A Nanobody on the Core-Binding Domain of a Bacillaceae Protein: Substitutions at a Helical Surface

The target is a core-binding (CB) domain-containing protein from Bacillaceae, and the binder is a nanobody, a single antibody domain that recognizes its partner mainly through three loops, CDR1, CDR2 and CDR3. Structures and binding outcomes alike are predictions computed from modeled complexes of the two chains; none is a measurement.

Target: MNFHHAIDEFLLYLQVEKNYAANTLTGYAYDLKSLEQFLLAHNRPLDVSQLQTSTIRRFIQDQVLQHKISPKTVHRRISCLHSFSNFCLHEKLIETVYIHPSTLIINAFII
Starting design: DVQLVESGGGLVQPGGSLRLSCAASESSYLHHERAWYRQGPGEQRELVAVIFYGGMTSYADSVKGRFTISRDNAKNMVYLLMSNLRPEDTAVYYCNRGEDGPWGQGTQVTVSS

The two are predicted to dock like this:
Amino acid sequence: MNFHHAIDEFLLYLQVEKNYAANTLTGYAYDLKSLEQFLLAHNRPLDVSQLQTSTIRRFIQDQVLQHKISPKTVHRRISCLHSFSNFCLHEKLIETVYIHPSTLIINAFII
Amino acid sequence: DVQLVESGGGLVQPGGSLRLSCAASESSYLHHERAWYRQGPGEQRELVAVIFYGGMTSYADSVKGRFTISRDNAKNMVYLLMSNLRPEDTAVYYCNRGEDGPWGQGTQVTVSS
Repeated sequence: MNFHHAIDEFLLYLQVEKNYAANTLTGYAYDLKSLEQFLLAHNRPLDVSQLQTSTIRRFIQDQVLQHKISPKTVHRRISCLHSFSNFCLHEKLIETVYIHPSTLIINAFII
Repeated sequence: DVQLVESGGGLVQPGGSLRLSCAASESSYLHHERAWYRQGPGEQRELVAVIFYGGMTSYADSVKGRFTISRDNAKNMVYLLMSNLRPEDTAVYYCNRGEDGPWGQGTQVTVSS
């Protein structure tokens, strides 16, 4: 599924079914846009198939090393991607959730 | 870089209305999330309203039912229609995408008798 359509459906789901506040929805949209920009910059498809541990680990490393994001921002982006991956699994867009927040957080800070 | 210019602020009586405008310098910006923030005296900047890529909107609880965010793709504009304004809405209003932008000068809204 196209990445933009999946993001739109995810944000709508969070608003309607989870009643997420505007600040959380806006932050998650920004987190997912940052991943989109990473995929484009590395000539990767804008597709939910990119929700894999190796891809997400490289994204988080890029954010920490090149964009110098704070540990708090790292945690939010990992939480967003985990929530998004679970949504995609629920909608049958992917076969399994590869993203494990504690593993990704540890790897980001080791670097 | 996209330049965002806020306008439409002013002095208004309680219960009044204003429409704020946010002009973007590039048409490709039409497909990005657009948001309005405000900052009152001595306060931190807070999110007021957002319109997402797909057209979904969301609002801070303090403005739900009174404010409406919209966009005009033909004019590359985003608007904030503010109705039933209260003194508590007095602030500088900024349009931006997320909290980590370059921020413009904003537009002052003052709600006073």

Residues are numbered sequentially along each chain, not by an antibody scheme. The modeled site is mostly helical and mixes nonpolar residues (L11, L12, L25, A29) with polar and charged ones (H4, D8, Q15, K33). CDR2 makes most of the starting contacts. The binder's F52 lies against the target's L11, L25, T26 and A29; M56 covers L11, L12 and Q15; Y53 rests on H4; S58 sits on A22; and the backbone of T57 hydrogen-bonds to Q15. From CDR1, E33 packs against A29, and the framework residue L47 touches A22 and N23. Each design below is compared with the reference, the best design so far, which at first is this starting design.

1. Design 1 makes two substitutions in CDR3: R to K at position 97 and E to D at position 99. Predicted affinity decreases, and the reference stays as it is. In the reference, R97 only grazes the target's Y30 and K33, and E99 has no steady partner. The variant gives no reliable placement from which to read new contacts. Both substitutions keep their charge, so the contacts offer no clear reason for the loss.

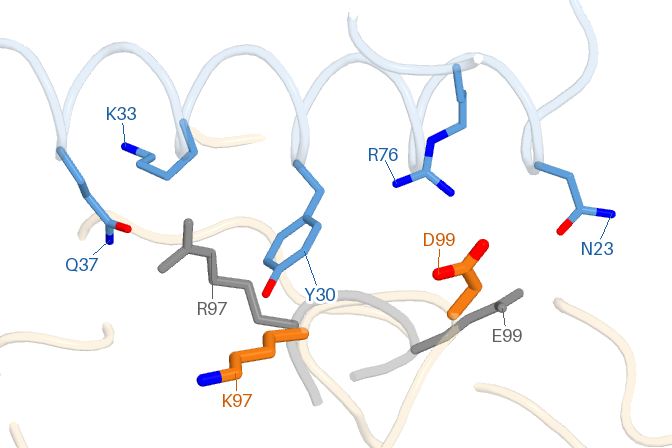
Binder substitutions R97K and E99D near the target's Y30, K33 and R76, with the old side chains in gray, the new ones in orange and the target's residues in blue. Only one of the repeated predictions is pictured each time, with dashes for its possible hydrogen bonds; the text goes by what most predictions agree on, which may be fewer bonds.

2. Design 2 changes CDR2 twice, F to S at position 52 and G to S at position 54. It comes out far behind in the prediction and is not carried forward. F52 covers L11, L25, T26 and A29 of the target, while G54 scarcely meets D8. With both serines in place, the model no longer settles on a trustworthy pose. A small polar serine probably cannot replace the nonpolar bulk of phenylalanine here, though the share owed to G54S is unknown.

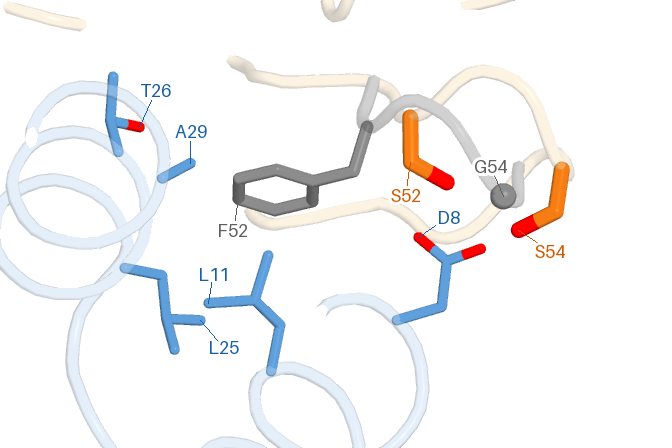
F52S and G54S, laid onto the earlier design's pose, beside the target's L11, L25, T26 and A29.

3. Design 3 is a single CDR2 substitution, S to T at position 58. Predicted affinity decreases sharply, and the reference is kept. S58 packs against the target's A22, a small residue at the edge of the site. Threonine is only slightly larger, yet the modeled complex loses its well-defined arrangement. One plausible reading is that there is little room for added bulk at this point.

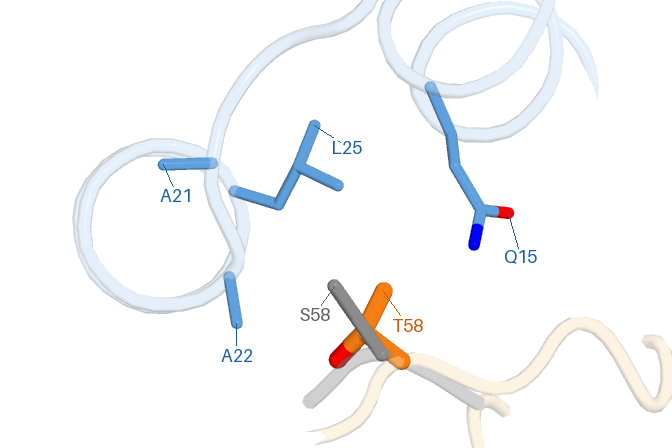
S58T beside the target's Q15, A21, A22 and L25.

4. Design 4 combines Y to F at position 53 with T to W at position 57, both in CDR2. The prediction puts it far behind the reference, which stands. Y53 packs on the target's H4, and T57 reaches Q15 through its backbone. Neither contact can be traced in the variant, whose placement is uncertain. Tryptophan is much larger than threonine and may crowd the loop, but the two substitutions are not separated.

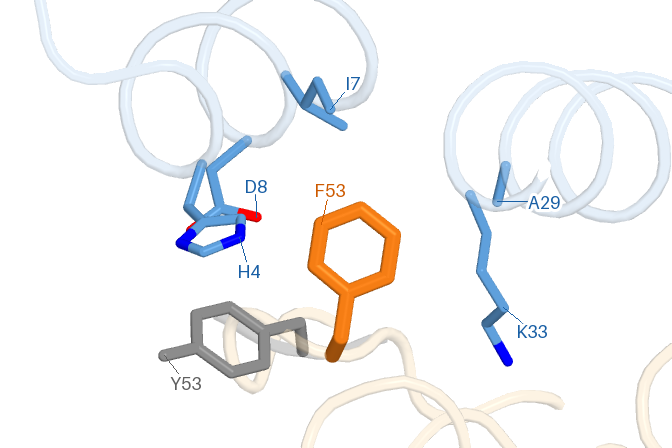
Y53F near the target's H4, I7, D8, A29 and K33.

5. Design 5 returns to position 58, this time with S to D. Again predicted affinity falls by a wide margin, and the substitution is dropped. The serine's contact with the target's A22 is replaced by no dependable contact at all. Aspartate brings a negative charge to a spot where the neighbor is small and nonpolar, which probably gives that charge little to pair with.

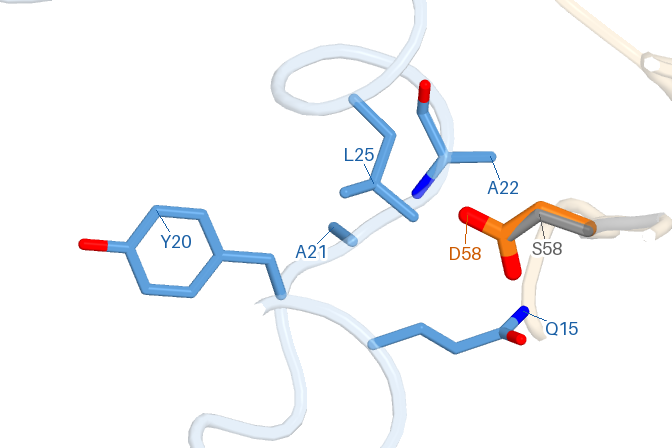
S58D, laid onto the earlier design's pose, near the target's Q15, Y20, A21, A22 and L25.

6. Design 6 replaces D with Y at position 100 in CDR3. It comes out far behind in the prediction, so D100 remains in the reference. The aspartate only skims the target's Y30, and the variant's pose is too uncertain to show what the tyrosine would do. So slight a contact does not account for so large a loss. The change removes a negative charge and adds a bulky ring, and either could matter.

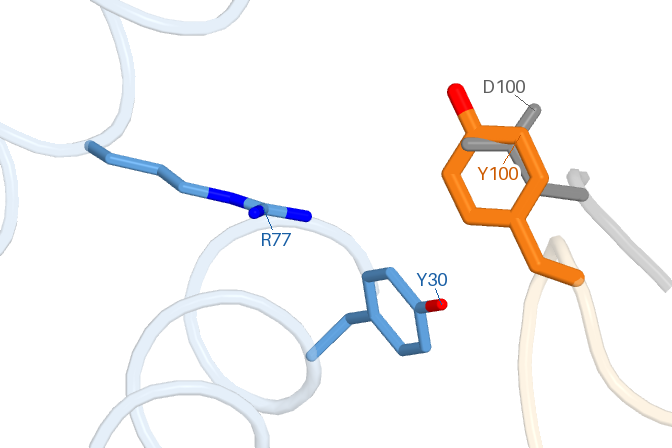
D100Y near the target's Y30 and R77.

7. Design 7 pairs M to H at position 56 in CDR2 with D to V at position 100 in CDR3. Predicted affinity drops steeply, and neither substitution is retained. M56 lies against the target's L11, L12 and Q15, whereas D100 brushes Y30. The variant yields no interface that can be trusted. Histidine is more polar than methionine and probably suits the two leucines less well, but the valine at 100 may share the blame.

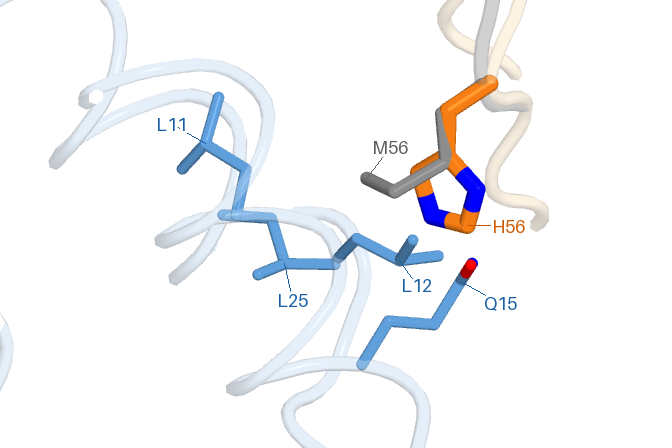
M56H, laid onto the earlier design's pose, near the target's L11, L12, Q15 and L25.

8. Design 8 alters two neighbors in CDR2, S to G at position 58 and Y to R at position 59. The result is far behind the reference in the prediction, and the reference is unchanged. S58 packs on the target's A22, and Y59 just reaches the same residue. Once substituted, neither position has a contact that can be relied on. Glycine has no side chain to cover A22, which may contribute, although the arginine arrives with it.

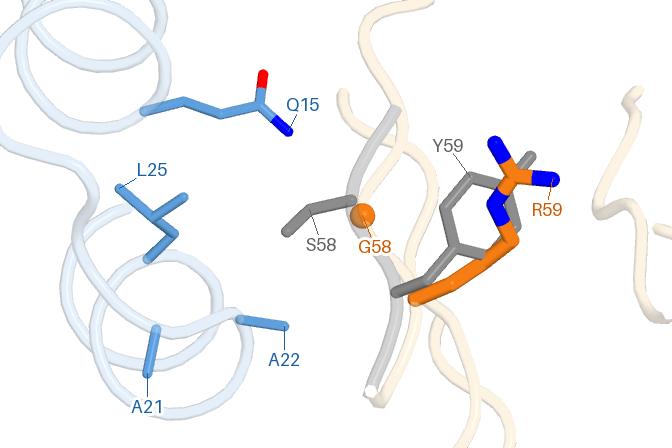
S58G and Y59R near the target's Q15, A21, A22 and L25.

9. Design 9 is a CDR1 substitution, E to I at position 33. Predicted affinity increases, and I33 enters the reference. Glutamate and isoleucine both pack on the target's A29, so the partner is the same while the chemistry differs. A nonpolar side chain likely suits alanine better than a charged one, which gains nothing from burying its charge there.

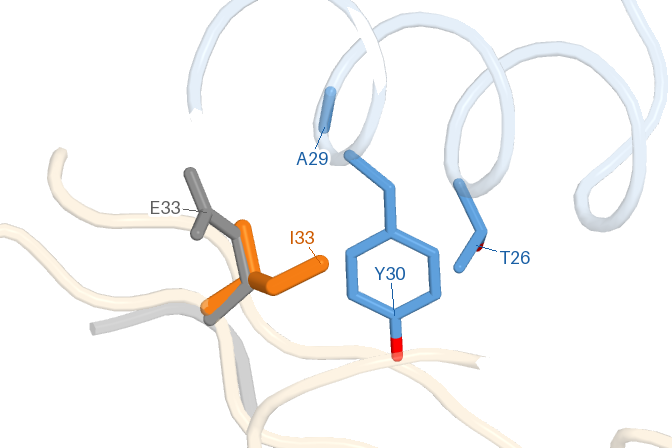
E33I beside the target's T26, A29 and Y30.

10. Design 10 changes two more CDR1 residues, L to I at position 30 and H to Y at position 31. It comes out ahead in the prediction, and both substitutions are carried forward. Neither original residue holds a steady contact with the target. Afterward I30 still has none, but Y31 packs on the target's H4. The aromatic ring of tyrosine probably offers a better surface for that histidine, though the effect of I30 has not been tested alone.

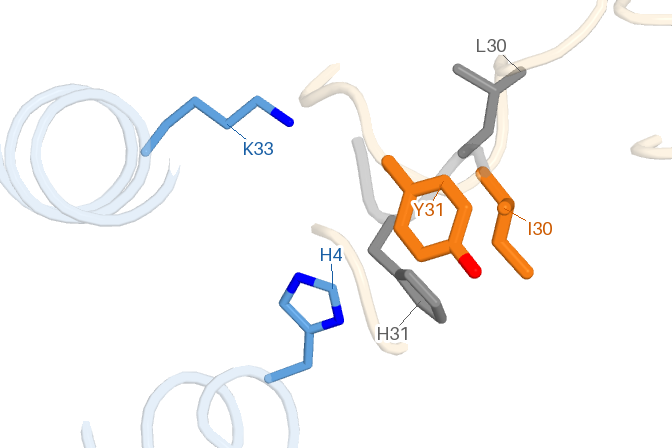
L30I and H31Y near the target's H4 and K33.

11. Design 11 substitutes Y with F at position 59, at the end of CDR2. Predicted affinity decreases, and Y59 is kept. Both side chains do no more than graze the target's A22. The visible difference lies elsewhere: I33 of the binder no longer packs on the target's Y30. The substitution removes a single hydroxyl group, so its effect is probably indirect, through the way the nanobody sits.

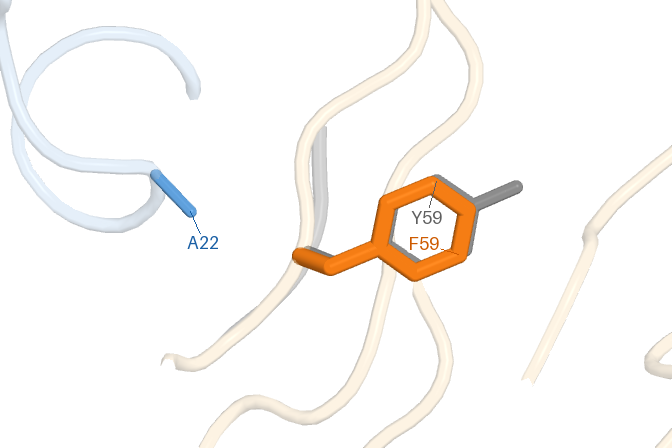
Y59F near the target's A22.

12. Design 12 makes the same kind of change in CDR1, Y to F at position 29. It too falls behind the reference in the prediction and is set aside. Neither the tyrosine nor the phenylalanine has a lasting contact with the target. What disappears is at a distance: the packing of I33 on the target's Y30 and the salt bridge between the binder's E99 and the target's R76. Losing the hydroxyl may shift the loops slightly, an inference the contacts allow but do not prove.

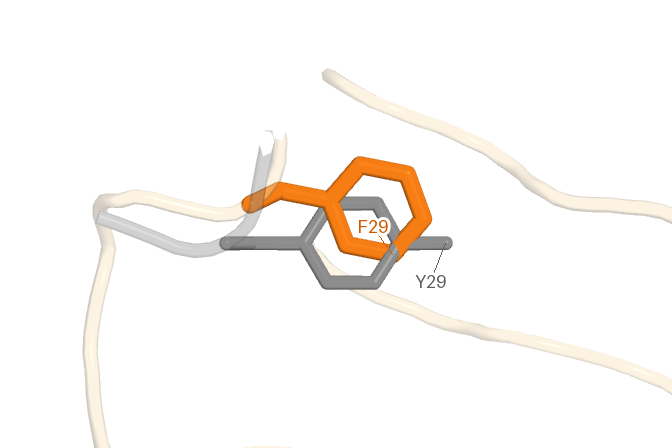
Y29F in CDR1, with no target residue close enough to be drawn.

13. Design 13 tries Y to Q at position 53 in CDR2. Predicted affinity is essentially unchanged, so the reference keeps its tyrosine. In the current reference Y53 only skims the target's D8; Q53 leans just as lightly on H4. With so little contact on either side of the exchange, a neutral result is unsurprising, and the position appears tolerant of a polar side chain.

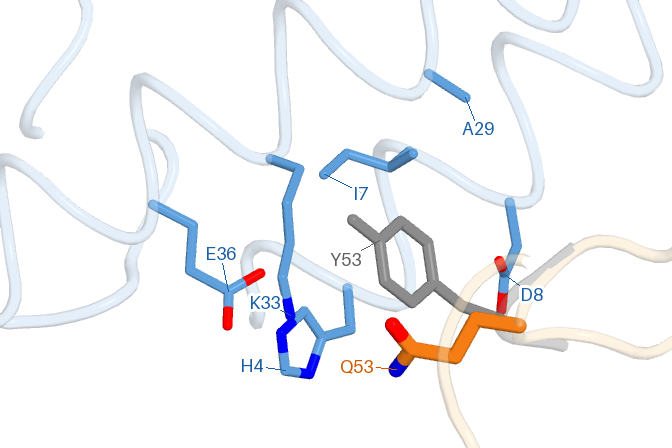
Y53Q near the target's H4, I7, D8, A29, K33 and E36.

14. Design 14 puts D in place of M at position 56 and T in place of S at position 58. It lands far behind in the prediction, and the reference holds. M56 covers L11, L12 and Q15 of the target, and S58 packs on A22; the variant offers no settled pose in which either contact survives. A charged aspartate is likely a poor match for two leucines, but S58T was costly by itself in Design 3, so the loss cannot be assigned to one residue.

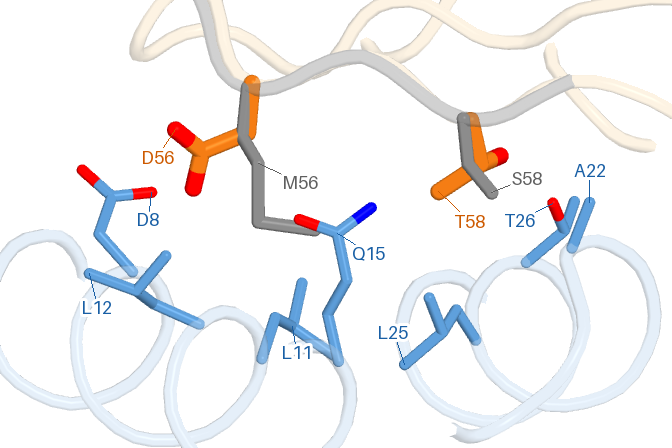
M56D and S58T, laid onto the earlier design's pose, near the target's L11, L12, Q15 and A22.

15. Design 15 substitutes G with E at position 54 and S with H at position 58. Predicted affinity decreases greatly, and both originals stay. In the reference the backbone of G54 hydrogen-bonds to the target's D8, and S58 packs on A22. No firm contact can be read for either replacement. Glutamate would bring a second negative charge close to D8, a likely source of repulsion, while histidine adds bulk at 58; their separate costs are unknown.

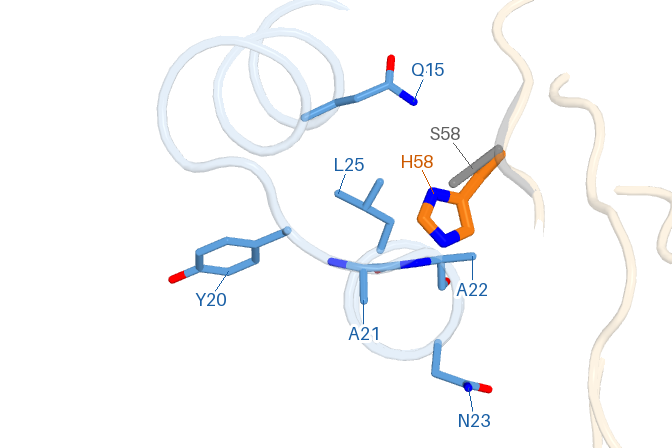
S58H, laid onto the earlier design's pose, near the target's Q15, A21, A22 and N23.

16. Design 16 joins T to A at position 57 in CDR2 with E to F at position 99 in CDR3. The prediction places it well behind the reference, which is retained. T57 contacts the target's Q15 through its backbone, and E99 both packs on Y30 and forms a salt bridge with R76. The variant's binding mode is unresolved. Phenylalanine carries no charge and cannot keep that salt bridge, a probable part of the loss, with the contribution of T57A left open.

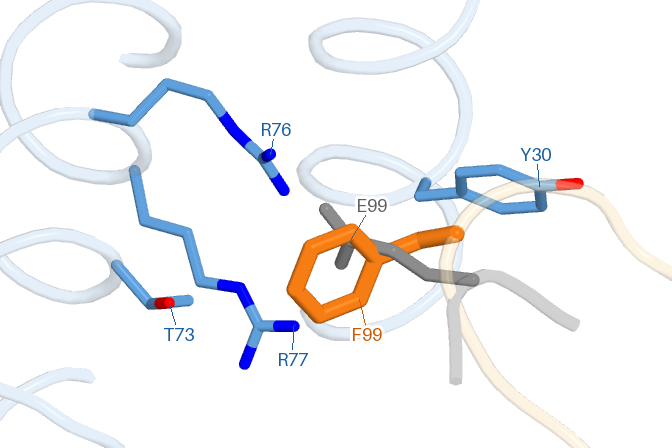
E99F, laid onto the earlier design's pose, near the target's Y30, T73, R76 and R77.

17. Design 17 combines Y to Q at position 53 with M to L at position 56. Predicted affinity increases, and both substitutions join the reference. Q53 now hydrogen-bonds to the target's H4 and packs on it, where Y53 merely brushed D8. L56 touches the same L11, L12 and Q15 that M56 did. Q53 alone was neutral in Design 13, so the gain seems to depend on L56, either by itself or together with Q53.

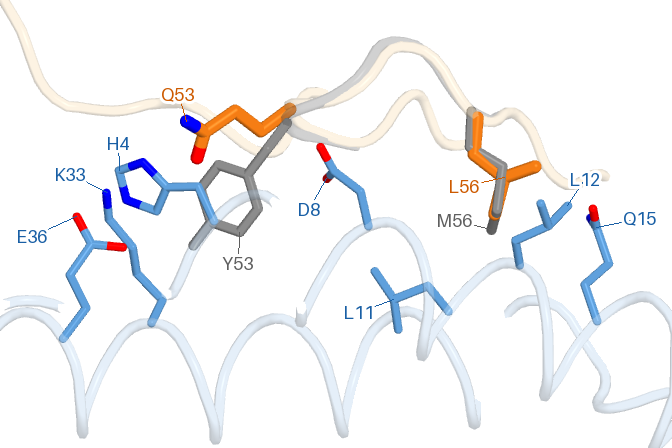
Y53Q and M56L near the target's H4, D8, L11, L12 and Q15.

18. Design 18 tests F for L at position 56 alongside S for T at position 57. It comes out behind in the prediction, and the reference is not altered. On paper nothing is lost: F56 still packs on the target's L11, L12 and Q15, and S57 keeps the backbone hydrogen bond to Q15. The listed contacts therefore do not explain the decrease. The larger ring may fit less comfortably than leucine, but that remains a guess while T57S accompanies it.

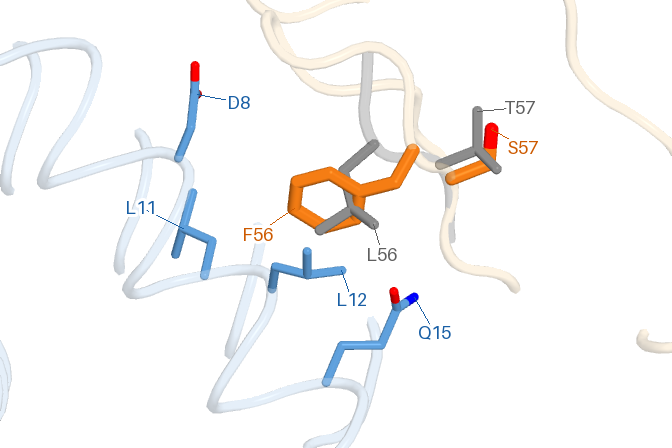
L56F and T57S near the target's D8, L11, L12 and Q15.

19. Design 19 replaces H with N at position 32 in CDR1. Predicted affinity increases, and N32 becomes part of the reference. H32 only grazed the target's K33, and N32 has no steady contact of its own. The gains appear next door, at the binder's Y31, which adds a backbone hydrogen bond to H4, packing on I7 and a hydrogen bond to D8. The smaller asparagine probably helps indirectly, by letting Y31 settle more closely.

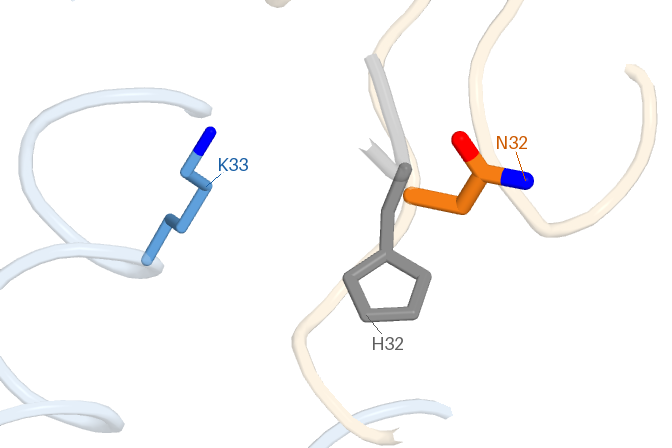
H32N near the target's K33.

Design 19 is the overall best, and its predicted affinity is far higher than that of the starting design. It differs from the start at six positions: I30, Y31, N32 and I33 in CDR1, and Q53 and L56 in CDR2.

Final design: DVQLVESGGGLVQPGGSLRLSCAASESSYIYNIRAWYRQGPGEQRELVAVIFQGGLTSYADSVKGRFTISRDNAKNMVYLLMSNLRPEDTAVYYCNRGEDGPWGQGTQVTVSS

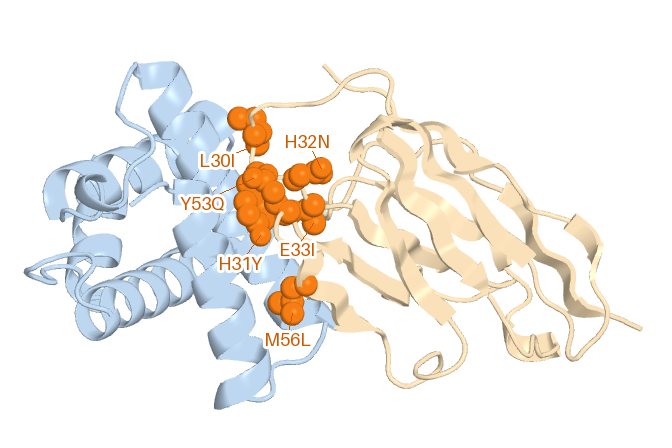
The whole final complex, with the target in pale blue, the binder in pale orange and the side chains that differ from the start as orange spheres.

In this confidently modeled complex, CDR1 has become a major part of the interface. I30 now packs on the target's K33, E36, Q37 and L40, I33 on A29 and K33, and Y31 on H4, I7, D8 and L11.

What the predictions favor for this target is a nonpolar core framed by well-placed polar contacts. At the core, position 52 appears to need a large aromatic residue over L11, L25, T26 and A29, although its only replacement, serine, came with a second change. Position 56 favors a flexible or branched nonpolar side chain against L11 and L12: methionine serves and leucine sits in the best design, while histidine, aspartate and phenylalanine all fell behind, each in a pair. At position 33, isoleucine is preferred to a charged glutamate beside A29.

Around the core, tyrosine at 31 suits H4 and D8, and asparagine at 32 seems to support it. Position 53 is forgiving, with glutamine matching tyrosine when tested alone. Position 58 is strict: serine fits against A22, and threonine and aspartate were each very costly by themselves. Glycine at 54 and threonine at 57 meet the target through their backbones, and every design that altered them lost ground, though always with another change present.

Some positions matter more than their contacts suggest. Tyrosines 29 and 59 are best left intact, since losing either hydroxyl lowered the prediction. In CDR3, D100 is best kept, as tyrosine there was very costly alone, and R97 and E99 are safer unchanged, though they were altered only in pairs. The changes to avoid are charge against the leucines or A22, extra bulk at 58, and the loss of aromatic bulk at 52.